Changing a nanobody at the surface of a Nudix protein

An arginine on one of the target's strands offers a positive charge beside a patch of leucines and glycines, and the starting nanobody met both with its CDR3 loop. The target is a Nudix hydrolase domain-containing protein from unclassified Phycisphaerae, possibly a single domain of a longer chain. All structures here were modelled, and every effect on binding is a prediction drawn from them, with nothing measured.

Target sequence: MQTPVREGVVIVVVRDSRFLVIRRAAGILAGGAWCFVGGAIESGESQPAAAAREFHEEIGGRIRPIRKVWESCPSPTLKLHWWLAELNGEALRANPAEVAEFRWCTADEIERLEGLLPGNREFLTLLAQGELTL

Starting nanobody: QVQLQESGGGLVQAGGSLRLSCAASGSISSFESTDWDRQAPGKQRELVATIFSDGDTYYADSVKGRFTISRDNAKNTVYLQMNSLKPEDTAVYYCNALSLDRSFTYLDYWGQGTQVTVSS

The predicted pose of the binder on its target:
């Protein structure tokens, strides 16, 4: 690709067979929708560092990034790196400007959420089909 | 909320030209990118051209030098100028817009498509 590619991370935090998902605050893009935590990779920043930083900025906790589990490309110039991570024991505090609530859900529960963003639904579909492993 | 409507398709002889329009119901300056895709009968949908918020463009190899994507912010419209048309350009052309925020959440919007038919 010869044009600039914008790259982000999506953070898949798993605990006791449940995923951490957030409901987006009202007034931002896709407000009220459900998704995994994500954000930009800054210049010179590694993917695991970006994951840890973005998670802390949005939810207040710390994570231990484990490994990349998927790359998705919603457009020719947008790439998302999906990282498995573990929560490092701290209490979470949602940033209310961006996160209205968070929830620990099984994959089946997430698939039934109203307003789950399409790229996040694709991840769960691939996981259920055995195309991805955690 | 955002609606995209394509127009400008039709029947044209090989070697001819058409200009497609994609009119948005909201401000196009808020999109990270706008794409033209096409789908010929029995084929997978393919990306044709992209224009980004900063004005950079991308073209598929099959259309480089023949097609030009452009944007008019005052009219909330993205154009695809198609020159030197070939029968293999026959397809339904779709407009697709992408909104992206700092958390890398994205939404995309699609038009209904406009038919382009290039006869020999």
């Amino acid at each position: 690709m010869q044009t600039p590619v914008r790259e982000g991370v999506v953070i898949v935090v798993v605990r006791d067979s449940r995923f951490l998902v957030i409901r987006r605050a009202a007034g931002i893009l896709a407000g009220g929708a459900w998704c995994f935590v994500g954000g930009a990779i800054e210049s010179g920043e590694s993917q695991p560092a970006a994951a840890a930083r973005e998670f802390h900025e949005e939810i207040g906790g710390r994570i231990r990034p484990i490994r990349k589990v998927w790359e998705s490309c919603p457009s020719p110039t947008l790439k998302l790196h999906w990282w498995l991570a573990e929560l490092n024991g701290e209490a979470l505090r949602a940033n209310p400007a961006e996160v209205a609530e968070f929830r620990w859900c099984t994959a089946d529960e997430i698939e039934r959420l109203e307003g789950l963003l399409p790229g996040n639904r694709e991840f769960l579909t691939l996981l259920a089909q055995g195309e991805l492993t955690l | 909320q955002v609606q995209l409507q394509e127009s400008g398709g039709g029947l044209v002889q090989a070697g001819g030209s058409l200009r497609l329009s994609c009119a948005a119901s909201g401000s196009i300056s808020s999109f990270e990118s706008t794409d033209w895709d096409r789908q010929a009968p029995g084929k997978q949908r393919e990306l044709v051209a992209t224009i980004f918020s900063d004005g950079d463009t991308y073209y598929a190899d099959s259309v480089k030098g023949r097609f030009t994507i452009s944007r008019d912010n005052a009219k909330n419209t993205v154009y695809l100028q198609m020159n030197s048309l070939k029968p293999e350009d026959t397809a339904v052309y779709y407009c697709n817009a992408l909104s992206l925020d700092r958390s890398f959440t994205y939404l995309d919007y699609w038009g209904q498509g406009t038919q382009v038919t290039v006869s020999s």

Residues are numbered sequentially along each chain, without an antibody numbering scheme. The target's arginine is R24. Every change was made to the nanobody, and each variant was built on the running best and compared with it.

Variant 1. S30->R replaced a CDR1 serine that had no steady contact with the target. The modelled interface was essentially unchanged. The arginine found no partner either, so its length and charge probably had nothing to act on. The starting design remained the running best.

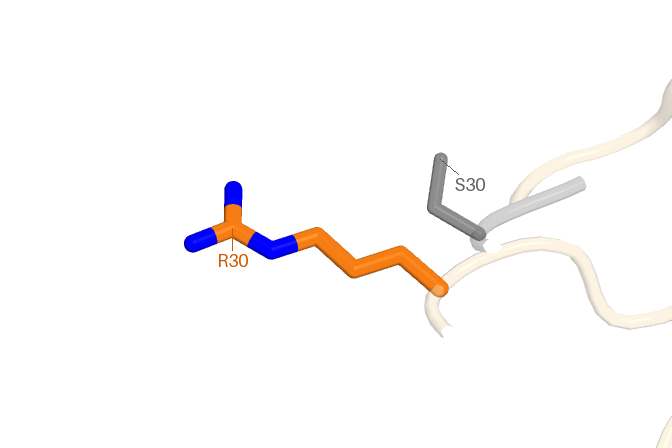
S30->R, with no target residue near enough to draw; close-ups show the old side chain in gray, the new one in orange and target residues in blue. Each close-up shows one of several predicted models, with close polar atoms joined by dashes; the text counts only contacts that most of the models share.

Variant 2. S103->D changed a CDR3 serine that hydrogen-bonded to the target's R24 and paired backbone to backbone with its G39. Predicted affinity stayed about level, and the change was not kept. The aspartate preserved the backbone bond and formed a salt bridge with R24, but it also lay close to the target's E58. Repulsion between the two acids may have cancelled the gain.

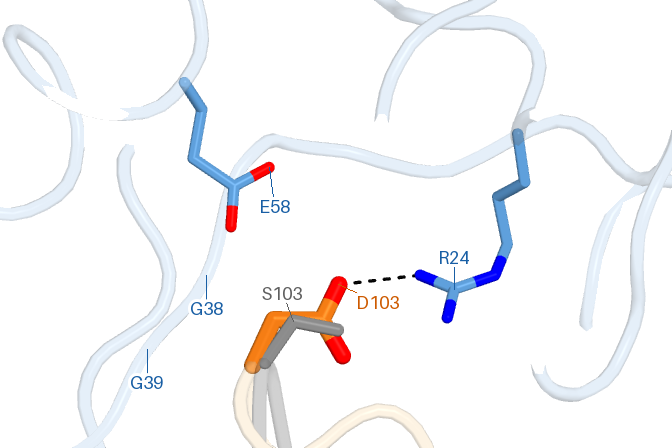
S103->D beside target residues R24, G38, G39 and E58.

Variant 3. L100->K + Y106->L altered two CDR3 residues: L100 rested on the target's L78, and Y106 on its P74, L78 and L80. The modelled interface deteriorated sharply, and the variant was dropped. No reliable binding pose emerged. A charge placed against leucine and the loss of a broad aromatic ring could each have hurt, but their effects could not be separated.

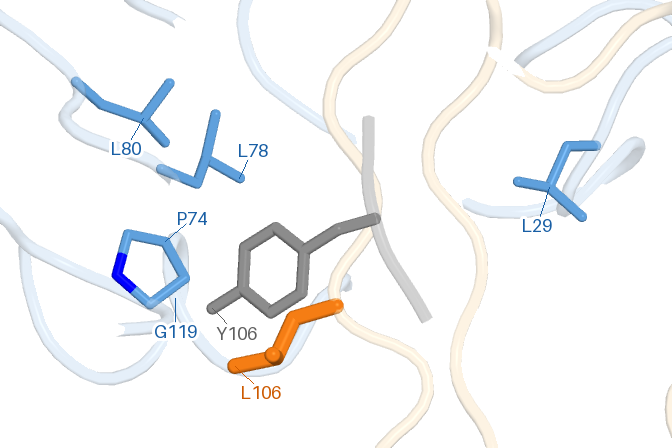
Y106->L with target residues L29, P74, L78, L80 and G119.

Variant 4. F52->L exchanged a CDR2 ring that lay against the target's T77 for a smaller, branched side chain. This was expected to enhance affinity, and it became the running best. L52 packed against the target's P4 instead, while the nanobody's E32 added packing with R6 and its framework L47 reached M1. The smaller residue may have let this face settle closer to the target's N-terminal stretch.

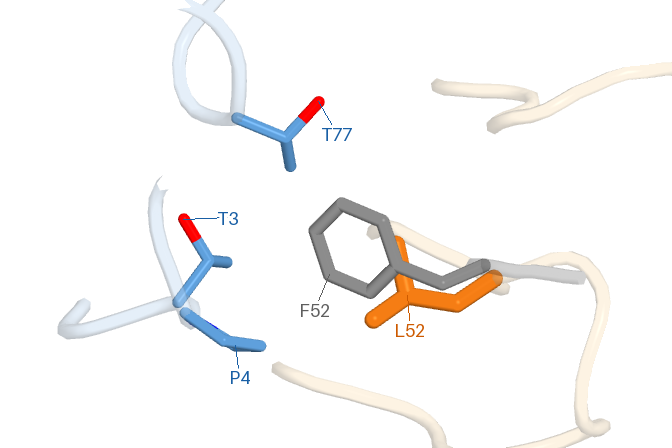
F52->L among target residues T3, P4 and T77.

Variant 5. L100->Y + Y106->N + L107->Y changed three CDR3 residues. On the target, L100 now touched R6 and L78, Y106 covered P74, L78 and L80, and L107 met L29 and A30. The combination was expected to reduce affinity greatly and was discarded. Its pose was too uncertain to assign contacts. A small, polar asparagine would plausibly cover the leucines poorly, and the new tyrosines may have crowded their neighbours.

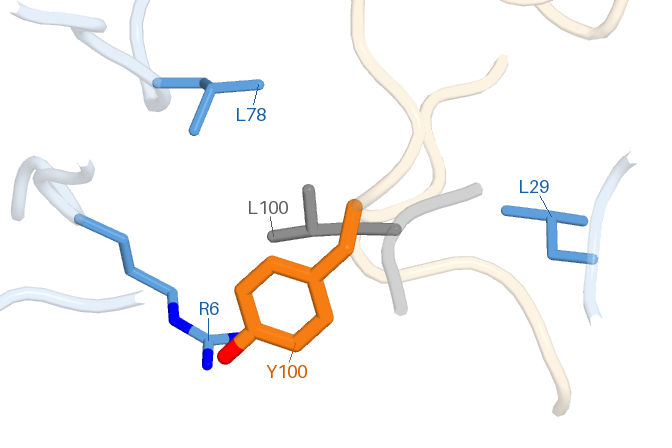
L100->Y, laid onto the earlier design's pose, with target residues R6, L29 and L78.

Variant 6. S53->R lengthened a CDR2 residue that made no lasting contact with the target. The modelled interface neither improved nor deteriorated appreciably, so the running best kept its serine. The arginine also lacked a steady partner, which probably explains the indifference.

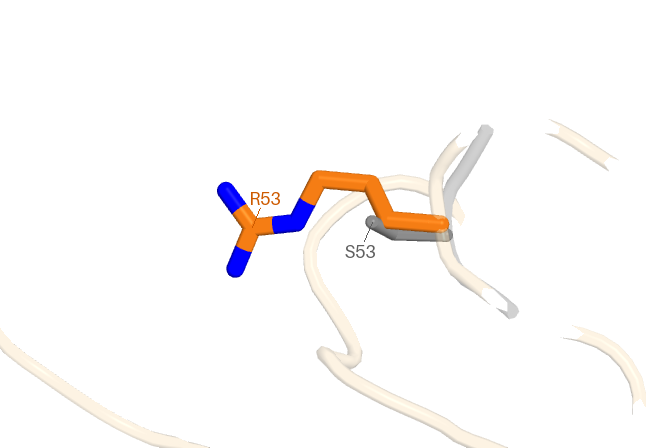
S53->R, with no target residue close enough to be drawn.

Variant 7. D101->E + F104->L + Y106->D reworked the middle of CDR3. D101 had a salt bridge with the target's R24 and touched L29. F104 nestled among R6, E7, G8, G39, A40, L78 and L80, while Y106 lay on P74, L78 and L80. A large deterioration of the modelled interface followed, and the changes were set aside. The nanobody could not be placed with confidence. Removing both rings and putting an acid against leucines likely undermined the hydrophobic core, though no single change was isolated.

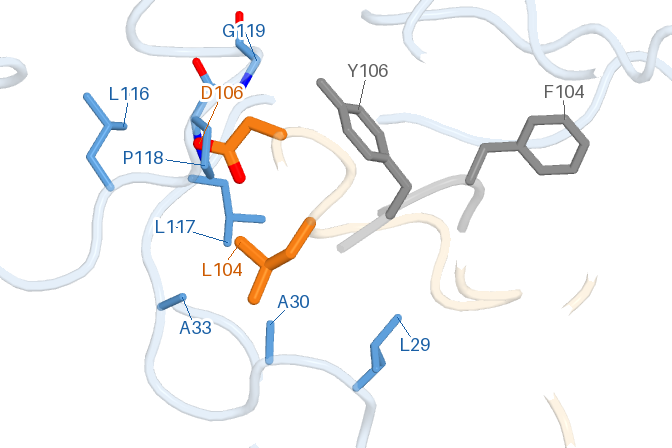
F104->L + Y106->D, laid onto the earlier design's pose, with target residues L29, A30, A33, L116, L117, P118 and G119.

Variant 8. S99->Q + D108->L changed the two flanks of CDR3, where S99 touched the target's L29 and D108 had no steady contact. The modelled interface improved, and both changes entered the running best. Q99 stayed against L29, and L108 gained packing on the target's P74. Elsewhere, the nanobody's S33 formed a hydrogen bond to T77 and its T50 met T3. Leucine suits a proline's nonpolar ring better than aspartate does, which may explain part of the gain, but the credit belongs to the pair.

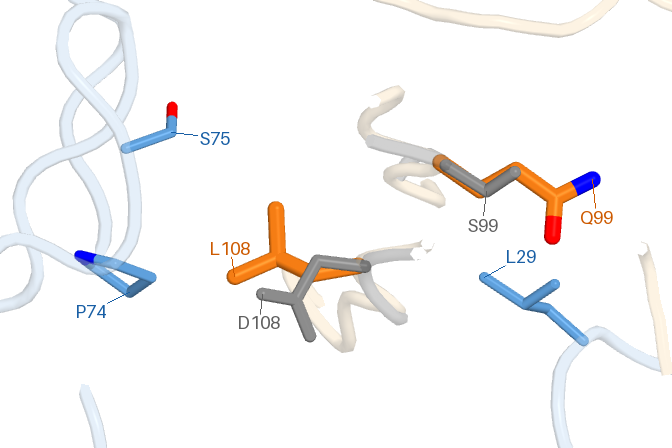
S99->Q + D108->L with target residues L29, P74 and S75.

Variant 9. F104->W enlarged the CDR3 ring enclosed by the target's R6, E7, G8, G39, A40, L78 and L80. The change was expected to reduce affinity, so phenylalanine stayed. Tryptophan kept most of those neighbours and added a hydrogen bond to the backbone of E7, but lost contact with L78. The larger ring apparently fitted the pocket less well, and a new hydrogen bond need not repay poorer packing.

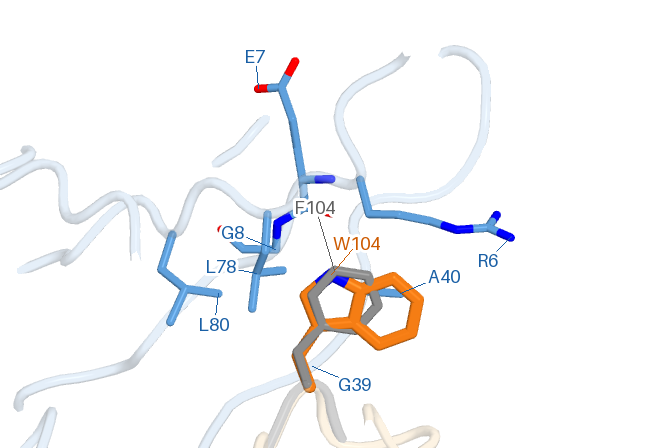
F104->W amid target residues R6, E7, G8, G39, A40, L78 and L80.

Variant 10. L52->I + Y106->I + L107->R touched both CDR2 and CDR3. L52 had rested on the target's P4, Y106 on P74, L78 and L80, and L107 on L29 and A30. Predicted affinity fell steeply, and the running best stood. The model gave no dependable pose. Isoleucine is hydrophobic but lacks tyrosine's reach and flat face, and arginine brought charge to a nonpolar contact; either could have contributed, as could the change at 52.

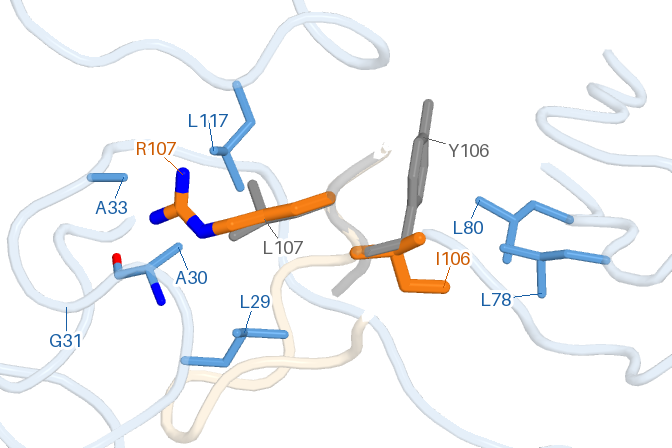
Y106->I + L107->R, laid onto the earlier design's pose, with target residues L29, A30, G31, A33, L78, L80 and L117.

Variant 11. Y59->W enlarged a CDR2 residue that only grazed the target's M1. It made little difference to the modelled interface and was not carried forward. Tryptophan merely brushed M1 too, suggesting that this position lay too near the rim for extra ring area to count.

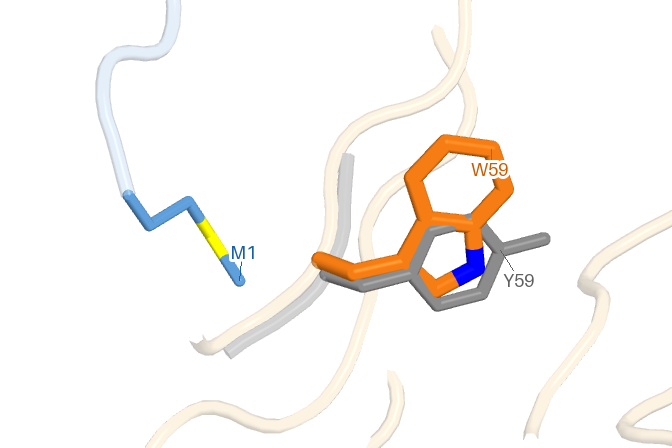
Y59->W near target residue M1.

Variant 12. S33->A + S53->R + T57->A removed a CDR1 hydroxyl that hydrogen-bonded to the target's T77 and changed two CDR2 residues without steady contacts. Together they were expected to enhance affinity, and all three joined the running best. A33 packed against T77, A57 remained free, and R53 sat near the like charge of the target's R6. Since S53->R alone had been neutral on an earlier design, a snug alanine against T77 is a plausible source of the gain, although the contacts do not settle it.

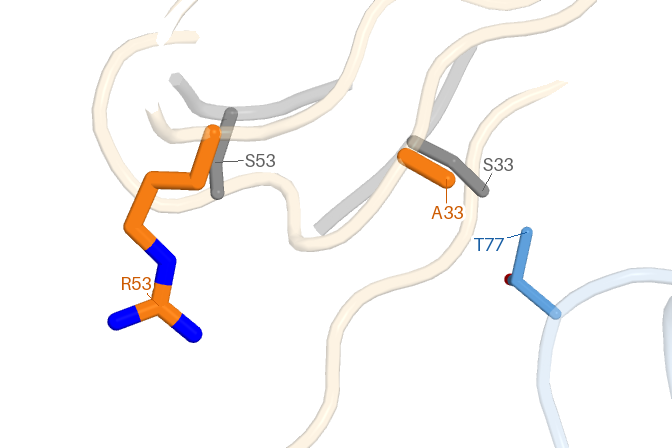
S33->A + S53->R with target residue T77.

Variant 13. D101->E + R102->Y + L107->I returned to CDR3. D101 paired with the target's R24 and touched L29, R102 skimmed G39 and A40, and L107 leaned on L29. The modelled interface deteriorated, and none of these changes was kept. E101 retained the salt bridge and its L29 contact, I107 still met L29, and Y102 only skimmed A40. Such similar contacts leave the loss unexplained.

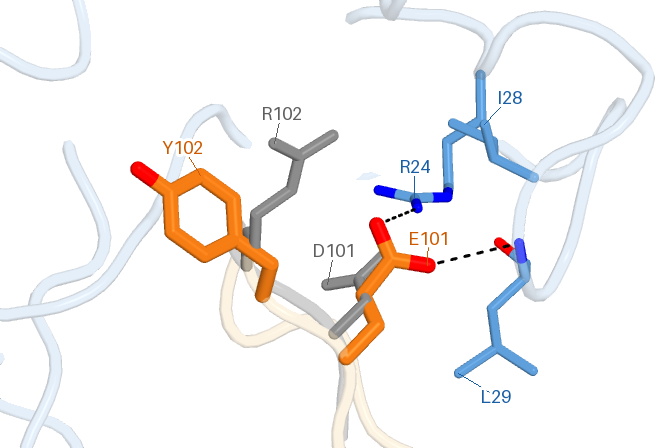
D101->E + R102->Y with target residues R24, I28 and L29.

Variant 14. A33->V added bulk to the CDR1 alanine lying against the target's T77. Lower affinity was predicted, so the running best kept alanine. Valine still touched T77, but the nanobody's L47 lost its contact with P76 while its Y58 gained one with Q2. The branched side chain may have nudged the two surfaces out of their better fit.

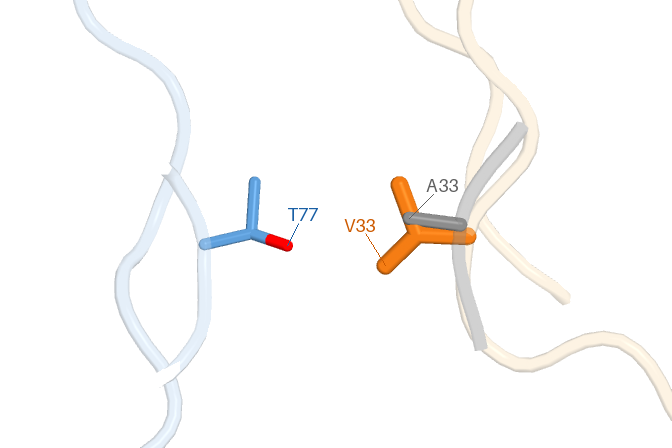
A33->V against target residue T77.

Variant 15. Y59->R + S103->G + Y106->H changed a residue that brushed the target's M1, the serine bonded to R24 and G39, and the ring covering P74, L78 and L80. The modelled interface deteriorated severely, and the variant was rejected. G103 lost both hydrogen bonds and only grazed G38 and G39, while H106 kept P74 and L78 but no longer reached L80. R59 still barely met M1, and the nanobody's Y58 picked up Q2. Weakening a polar anchor and a hydrophobic contact together probably accounted for the drop.

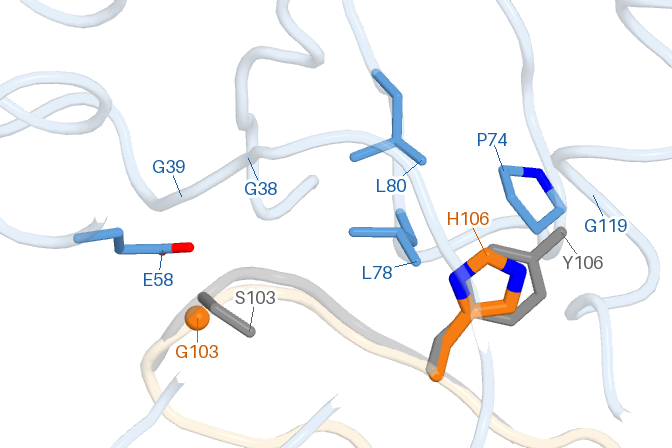
S103->G + Y106->H with target residues G38, G39, E58, P74, L78, L80 and G119.

The best design overall was variant 12, carrying S33->A + F52->L + S53->R + T57->A + S99->Q + D108->L. Its modelled interface was confidently placed and greatly improved over the start.

Final nanobody: QVQLQESGGGLVQAGGSLRLSCAASGSISSFEATDWDRQAPGKQRELVATILRDGDAYYADSVKGRFTISRDNAKNTVYLQMNSLKPEDTAVYYCNALQLDRSFTYLLYWGQGTQVTVSS

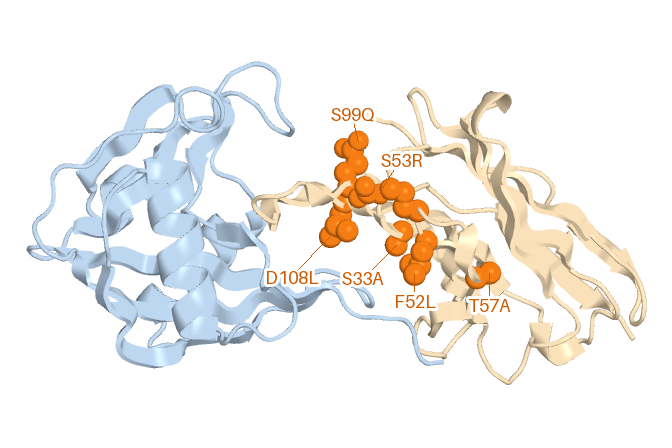
The whole final complex, with the target in pale blue, the nanobody in pale orange and side chains that differ from the start as orange spheres.

Against this target, the predictions favor a CDR3 with two aromatic anchors. The nanobody's F104 fills the pocket running from the target's R6 and G8 to L78 and L80, where tryptophan did worse. Its Y106 covers P74, L78 and L80. Every variant that replaced this tyrosine fared far worse, although each also carried other changes. Leucines at nanobody positions 98, 100 and 107 complete the cover over the target's L78 and L29, and introducing charge at 100, 106 or 107 accompanied large predicted losses.

The target's R24 is served by the nanobody's D101, with hydrogen bonds from S103 and T105, and S103 also pairs with the backbone of G39. A second acid at 103, near the target's E58, brought no predicted benefit. The nanobody's E32 supplies the counter-charge to R6.

Around that core, the predictions favor modest nonpolar side chains: leucine at 52 against the target's P4, alanine rather than valine at 33 against T77, and leucine at 108 against P74, tested only together with Q99. Larger side chains at the outlying positions 30, 53 and 59 offered no predicted gain on their own.